A binder to this site on a glutathione transferase from unclassified Rhodospirillaceae faces mixed chemistry: a strand with polar backbone groups, aromatic side chains, and an acidic stretch of loop and helix. Covering such a surface displaces water, and the binder must repay that cost with contacts of its own.

Target sequence: MLELYHYGDSLCSMKVRFCLYEKGVKFTSRYVDLLNWEHLTDAYKKLNPNSVVPTIVHDSNTIIESTIINEYIDEVFDGCSLTPKNPVIRAKMKIWTKLQDDIVHPAIQKPTFNLLVKPLLAQKTDEELEEWLSSHPLEKSRQMFKGAARGEINTKALEDAQVQFNFIFERMNDALSNNEWLCGSQFTLADIAYAPAIDRLEQCKWSHLFDNHPNVLRWVERIRERNAFLSMRPLETQRFRNVL

Starting nanobody (VHH): EVQLVESGGRLVRTGGSLRLSCAASGYTNLFYVMGWFRQAPGKEREVVAAIYIASGRTWYADSVKGRFTISRDNAKNTVYLQMNSLKPEDTAVYYCARQEEVWGNEYEEEYFAYWGQGTQVTVSS

Backbone model:
Amino acid sequence: MLELYHYGDSLCSMKVRFCLYEKGVKFTSRYVDLLNWEHLTDAYKKLNPNSVVPTIVHDSNTIIESTIINEYIDEVFDGCSLTPKNPVIRAKMKIWTKLQDDIVHPAIQKPTFNLLVKPLLAQKTDEELEEWLSSHPLEKSRQMFKGAARGEINTKALEDAQVQFNFIFERMNDALSNNEWLCGSQFTLADIAYAPAIDRLEQCKWSHLFDNHPNVLRWVERIRERNAFLSMRPLETQRFRNVL
Amino acid sequence: EVQLVESGGRLVRTGGSLRLSCAASGYTNLFYVMGWFRQAPGKEREVVAAIYIASGRTWYADSVKGRFTISRDNAKNTVYLQMNSLKPEDTAVYYCARQEEVWGNEYEEEYFAYWGQGTQVTVSS
Repeated sequence: MLELYHYGDSLCSMKVRFCLYEKGVKFTSRYVDLLNWEHLTDAYKKLNPNSVVPTIVHDSNTIIESTIINEYIDEVFDGCSLTPKNPVIRAKMKIWTKLQDDIVHPAIQKPTFNLLVKPLLAQKTDEELEEWLSSHPLEKSRQMFKGAARGEINTKALEDAQVQFNFIFERMNDALSNNEWLCGSQFTLADIAYAPAIDRLEQCKWSHLFDNHPNVLRWVERIRERNAFLSMRPLETQRFRNVL
Repeated sequence: EVQLVESGGRLVRTGGSLRLSCAASGYTNLFYVMGWFRQAPGKEREVVAAIYIASGRTWYADSVKGRFTISRDNAKNTVYLQMNSLKPEDTAVYYCARQEEVWGNEYEEEYFAYWGQGTQVTVSS
């Protein structure tokens, strides 16, 4: 039995859902509501000591880290292989997934917070903010959110994120100049790792960052045609704009 | 194998109070939702309250907000519904239910997999 602990509008949760749907793997959904601080409960910390989503439990074995989770899923479950057999191509795949973990994921947090979350918090009254934060277990975090709700948008962080995305999309555009997918003719875990950022950049109205790279744009069009990509997205009621 | 057993339903007067209990099978996984539903004669069954067991977060239908309180005791695997300021319109069979797969804030009947037998609550004028 496979359980997925995830949150709807979490990028790393989408990455694992995409892999599960591409493989046709059945799972039991365990929702961890990040906006109600369920990831900070003692019960969840026993599963994931880093207090983040996603986490899987497979036959009583807990596995964390979305890239590692997807490697496990591809190895253990039948279906279309998402990992190249050739060791050189497989290393290139892992270079892409490492770059996604190390650079893309931190970079995408900047427009997510500043363009989606913060404006919604700024619209709340002090009473609404207090009600929302009352169940947060950490006073330091409650004060940080209250301050951020009234502070200015971090323009420098947004500018830095755009530079990082331009660098990333230039590299992707070059890799895709003669290839259908990031690692060649095979759709792999590398393509899966980059797809959730496309969804998030569209929400942030930053699609120009990938639209200006012709090979990336064609790759995005191919990604959007995959049923698993459509299925990995949260319900509209679960989007940040609808739950804050 | 999952079993839910309600108790506490009885006749009470308008304005009175009543506490329902739902004893559940013992579990170590806390990431599920328990709900209270009610069905009045000739009406569809409706959700009145829900609780996320891991966090204790609650939800209430507008018709019962401020009057009903859902709570849990995880050591006893029991969920409670405290019903205050009862009205004749609260007369119904009350069911507890368990949502095994949780996909967010969905409380419609179709998302609950396990159901108790129901307990009758009658509020007299």

All structures and binding changes here come from a computational model that assesses predicted interfaces; none is measured. Residues are numbered sequentially along each chain, without an antibody numbering scheme. Every mutation is in the binder, and each candidate is compared with the current lead, initially the starting design.

## Candidate 1: W103->V

In CDR3, W103 rests against target H6, F27 and S29, with a backbone hydrogen bond to target Q238. What does W103->V do?

Result: Predicted affinity decreases. The model cannot place this candidate reliably, so its contacts are unknown. Valine is probably too small to cover the same surface.

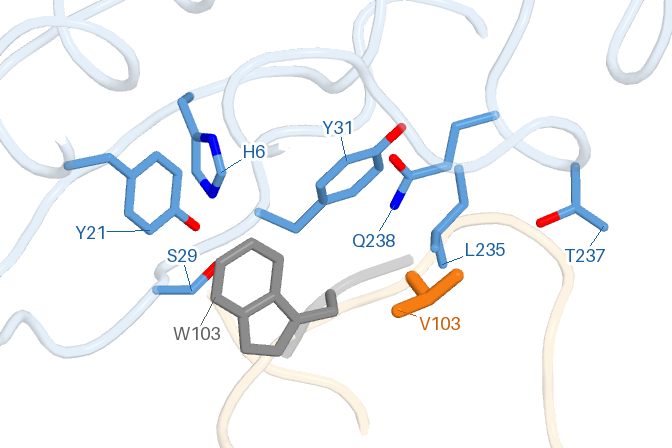
W103->V, with the old side chain gray, the new one orange, and target residues including H6, S29 and Q238 blue. Here and below, any dashes link polar atoms that lie close in one sampled model; the text follows the consensus of the predictions, so the two can differ.

## Candidate 2: R57->L

R57 in CDR2 forms salt bridges with target D33 and E38 and touches target N36. How does R57->L fare?

Result: This candidate is expected to be a weaker binder. Its pose is uncertain, but leucine offers no charge to complement the acidic patch, a likely cost.

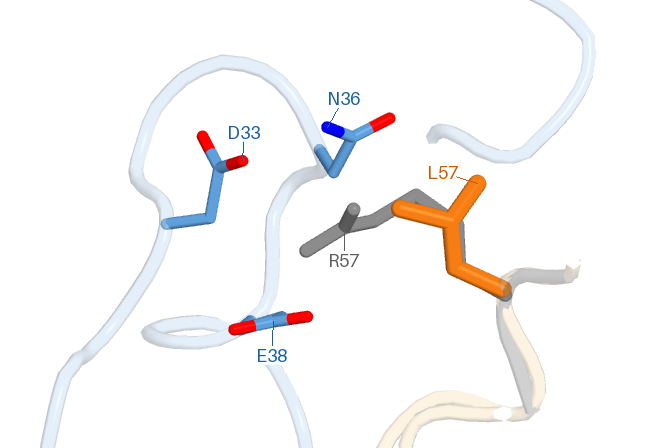
R57->L, overlaid on the lead's pose, with target D33, N36 and E38.

## Candidate 3: F31->N

The ring of CDR1 residue F31 sits among target Y5, R30, V32, A43 and Y44. What follows from F31->N?

Result: The mutation is predicted to be damaging. No dependable complex emerges; a small polar amide presumably suits this largely hydrophobic cluster poorly.

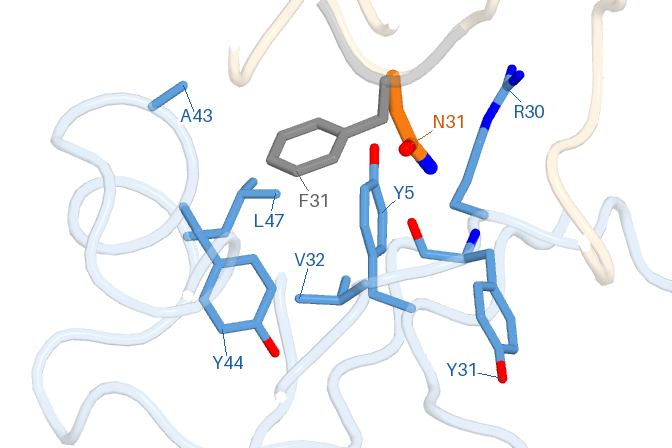
F31->N, overlaid on the lead's pose, with target Y5, R30, V32, A43 and Y44.

## Candidate 4: W103->Y

W103->Y changes the aromatic group lying against target H6, F27 and S29. How does tyrosine compare?

Result: It is expected to reduce affinity. The binding geometry is unresolved, but aromatic character alone seems insufficient: the indole's size and shape may matter.

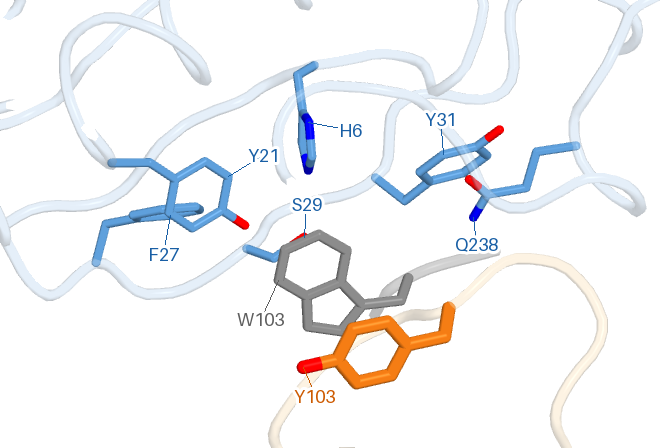
W103->Y beside target H6, F27, S29 and Q238.

## Candidate 5: E101->K

E101 in CDR3 lies against target T28. What happens when E101->K reverses its charge?

Result: Predicted affinity falls, and the binder's placement becomes uncertain. The contact with an uncharged threonine does not explain why.

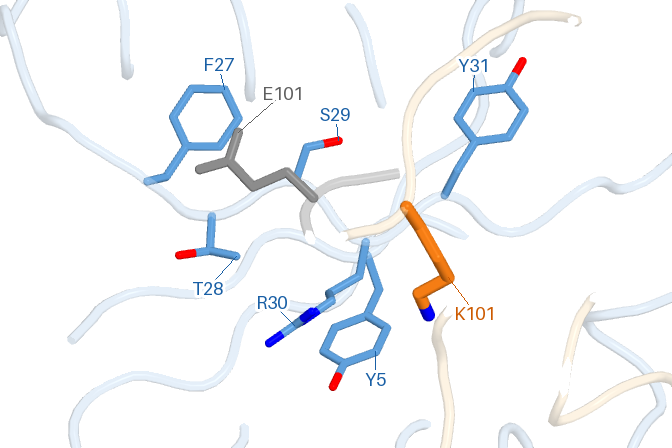
E101->K, overlaid on the lead's pose, with target T28, S29 and R30.

## Candidate 6: G104->W

G104 in CDR3 only grazes target Y31 and Q238. What comes of adding a large side chain with G104->W?

Result: A weaker binder is expected. With no reliable pose to inspect, crowding is one plausible cause and loss of glycine's backbone freedom another.

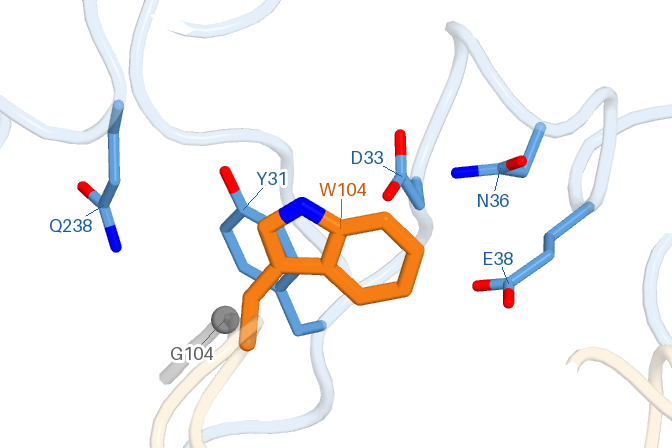
G104->W, overlaid on the lead's pose, with target Y31, D33 and Q238.

## Candidate 7: V102->D

V102 in CDR3 makes backbone-to-backbone hydrogen bonds with target S29 and Y31, and also leans on that tyrosine. What is the effect of V102->D?

Result: The mutation is predicted to be tolerated, with about the same affinity, and the current lead stays. Aspartate keeps those contacts, while binder E101 gains a hydrogen bond to the backbone of target S29. Backbone pairing may explain the tolerance, since either short side chain leaves it intact.

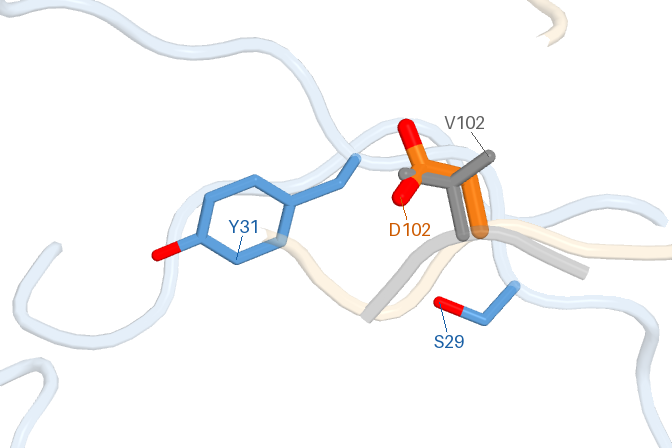
V102->D beside target S29 and Y31.

## Candidate 8: G104->Y

G104->Y puts a phenol ring where glycine lightly brushes target Y31 and Q238. How does the design respond?

Result: Predicted affinity drops. The model settles on no clear arrangement; like tryptophan, tyrosine may crowd or reshape the loop.

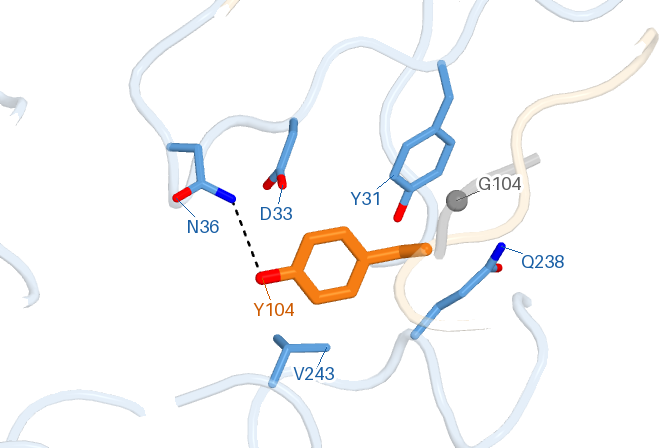
G104->Y near target Y31, D33 and Q238.

## Candidate 9: E100->R

CDR3 residue E100 has a backbone hydrogen bond with target R30. What does E100->R change?

Result: It is expected to reduce affinity. The new contacts cannot be assigned, though a positive charge near target R30 could bring repulsion.

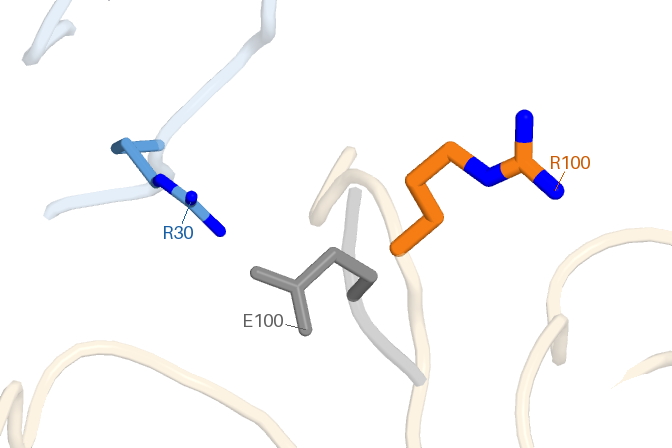
E100->R beside target R30.

## Candidate 10: W103->P

W103 covers target H6, F27 and S29 and has a backbone hydrogen bond to target Q238. How does W103->P perform?

Result: Proline is predicted to be damaging and yields no trustworthy pose. As with valine and tyrosine, losing the indole is the likely cause, perhaps compounded by a constrained backbone.

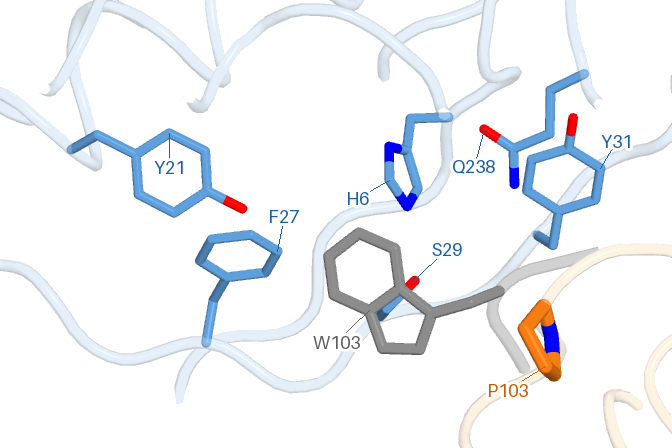
W103->P, overlaid on the lead's pose, with target H6, F27, S29 and Q238.

## Candidate 11: V102->S

V102 pairs with the backbone of target S29 and Y31 and rests against the latter. What does a small hydroxyl side chain do in V102->S?

Result: Predicted affinity increases, and this becomes the current lead. Serine keeps the pairing and trades packing against target Y31 for another hydrogen bond to its backbone. Binder L30 now touches target A43, while binder E101 contacts target S29 and hydrogen-bonds to its backbone. Serine probably allows a closer polar fit along the strand.

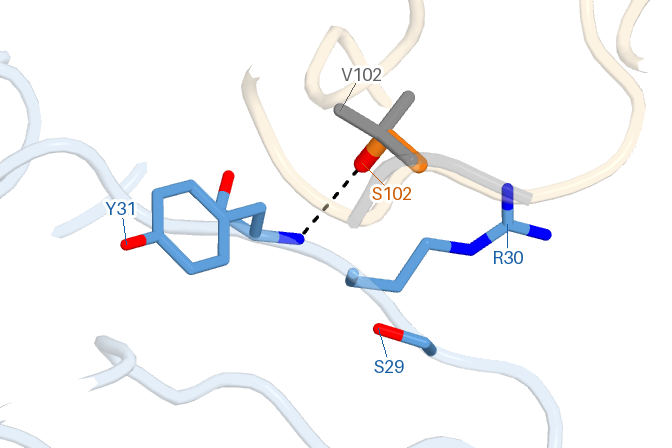
V102->S beside target S29, R30 and Y31.

## Candidate 12: G104->V

In the lead carrying S102, G104 makes only faint contact with target Y31. What does G104->V bring?

Result: This candidate is expected to be a much weaker binder. Its orientation is unresolved, but branched valine may resist a backbone shape that glycine adopts easily.

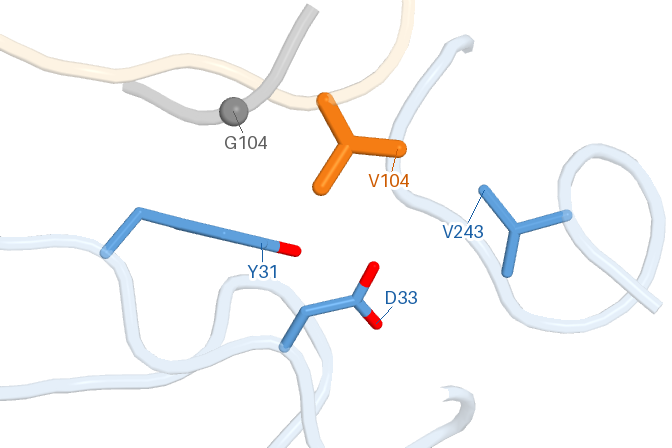
G104->V near target Y31, D33 and V243.

## Candidate 13: A54->V

A54 in CDR2 scarcely reaches target T41. What happens when A54->V enlarges it?

Result: The mutation is predicted to be advantageous and joins S102 in the current lead. Valine nestles against target E38 and T41, probably filling space that alanine leaves open. Binder R57 regains the salt bridge to target E38 seen in the starting design, while binder L30 loses contact with target A43.

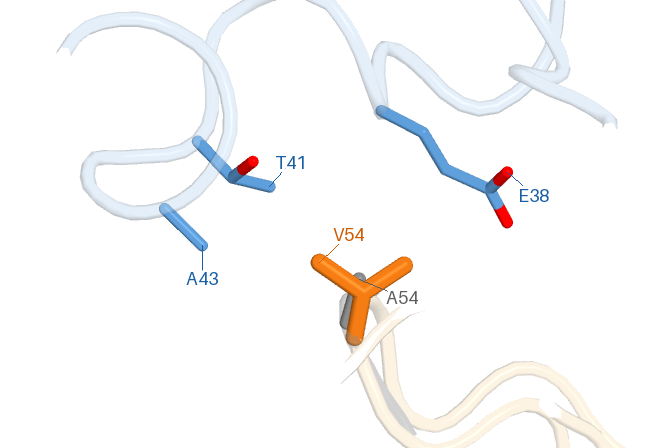
A54->V beside target E38, T41 and A43.

## Candidate 14: S102->M

S102 hydrogen-bonds to target S29 and Y31. How does S102->M, with its longer nonpolar side chain, compare?

Result: Predicted affinity decreases sharply, and no convincing pose is found. Methionine lacks the hydroxyl, but so do valine and aspartate, which both keep the backbone pairing. Length is therefore the likelier problem.

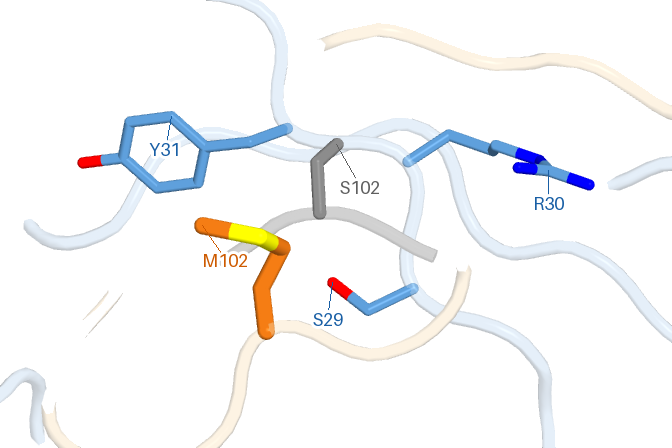
S102->M, overlaid on the lead's pose, with target S29, R30 and Y31.

## Candidate 15: G104->E

G104 skims target Y31 and Q238 in the current lead. What does a flexible, charged side chain do in G104->E?

Result: It is expected to reduce affinity greatly. The contacts are uncertain; nearby target D33 might repel it, but the neutral replacements suggest a broader need for glycine.

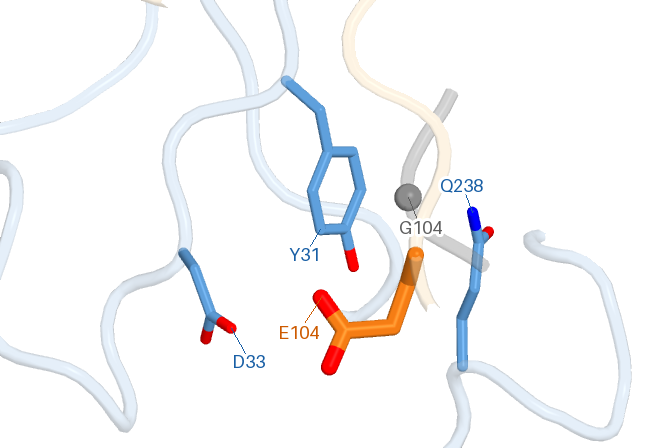
G104->E near target Y31, D33 and Q238.

## Candidate 16: G104->I

G104->I places a branched hydrocarbon at glycine's marginal contact with target Y31 and Q238. What follows?

Result: The mutation is predicted to be severely damaging. The complex cannot be modelled with confidence, and limited room or backbone strain again seems plausible.

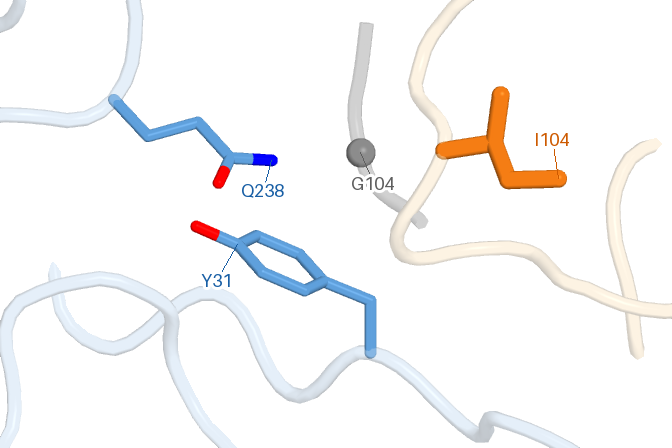
G104->I, overlaid on the lead's pose, with target Y31 and Q238.

## Candidate 17: Y52->R

Y52 in CDR2 hydrogen-bonds to the backbone of target Y31 and lies against target E38. How does Y52->R fare?

Result: It is expected to enhance affinity and is carried forward. Arginine keeps both contacts and adds a salt bridge to target E38, while binder R57 loses its own bridge to that residue. The benefit may come from giving target E38 and D33 an arginine each.

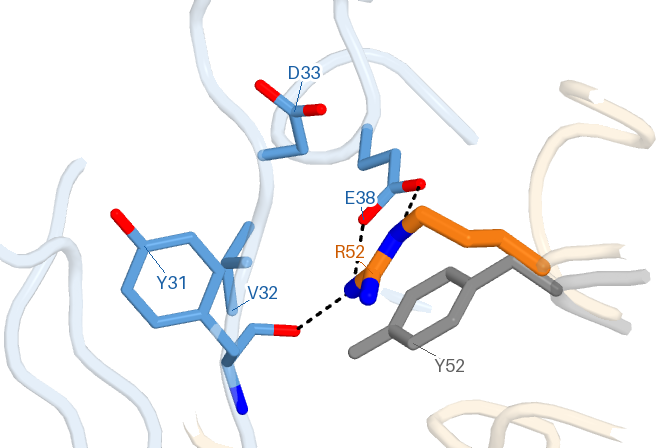
Y52->R beside target Y31, V32, D33 and E38.

## What the predictions favor

The best design overall is candidate 17, combining V102->S, A54->V and Y52->R. It is expected to be a much stronger binder than the start, although confidence in its predicted interface is moderate.

Final sequence: EVQLVESGGRLVRTGGSLRLSCAASGYTNLFYVMGWFRQAPGKEREVVAAIRIVSGRTWYADSVKGRFTISRDNAKNTVYLQMNSLKPEDTAVYYCARQEESWGNEYEEEYFAYWGQGTQVTVSS

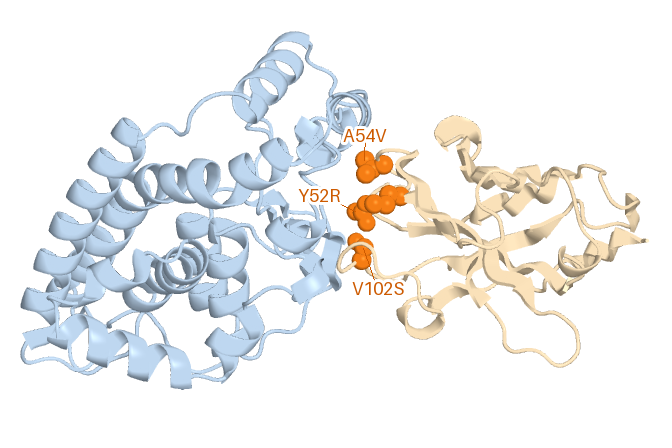
The final complex, with the target pale blue, the binder pale orange and the side chains that differ from the start as orange spheres.

Along the target strand from T28 to Y31, the predictions favor backbone pairing by CDR3, with a short side chain at binder position 102; serine is the best of those tried. They also favor two aromatic anchors: binder W103 against target H6 and F27, and binder F31 among target Y5, V32 and Y44. At the target's acidic D33 and E38, they prefer arginines at binder positions 57 and 52, supported by a compact valine at 54. Binder N29 and S55 supply hydrogen bonds to target Y5 and E38 respectively, but their importance is untested.

The predictions argue against replacing either aromatic anchor, making binder R57 hydrophobic, placing a long side chain at 102, or reversing the charge of binder E100 or E101. Binder position 104 is best left as glycine: despite its slight contact with the target, every replacement tried lowers predicted affinity.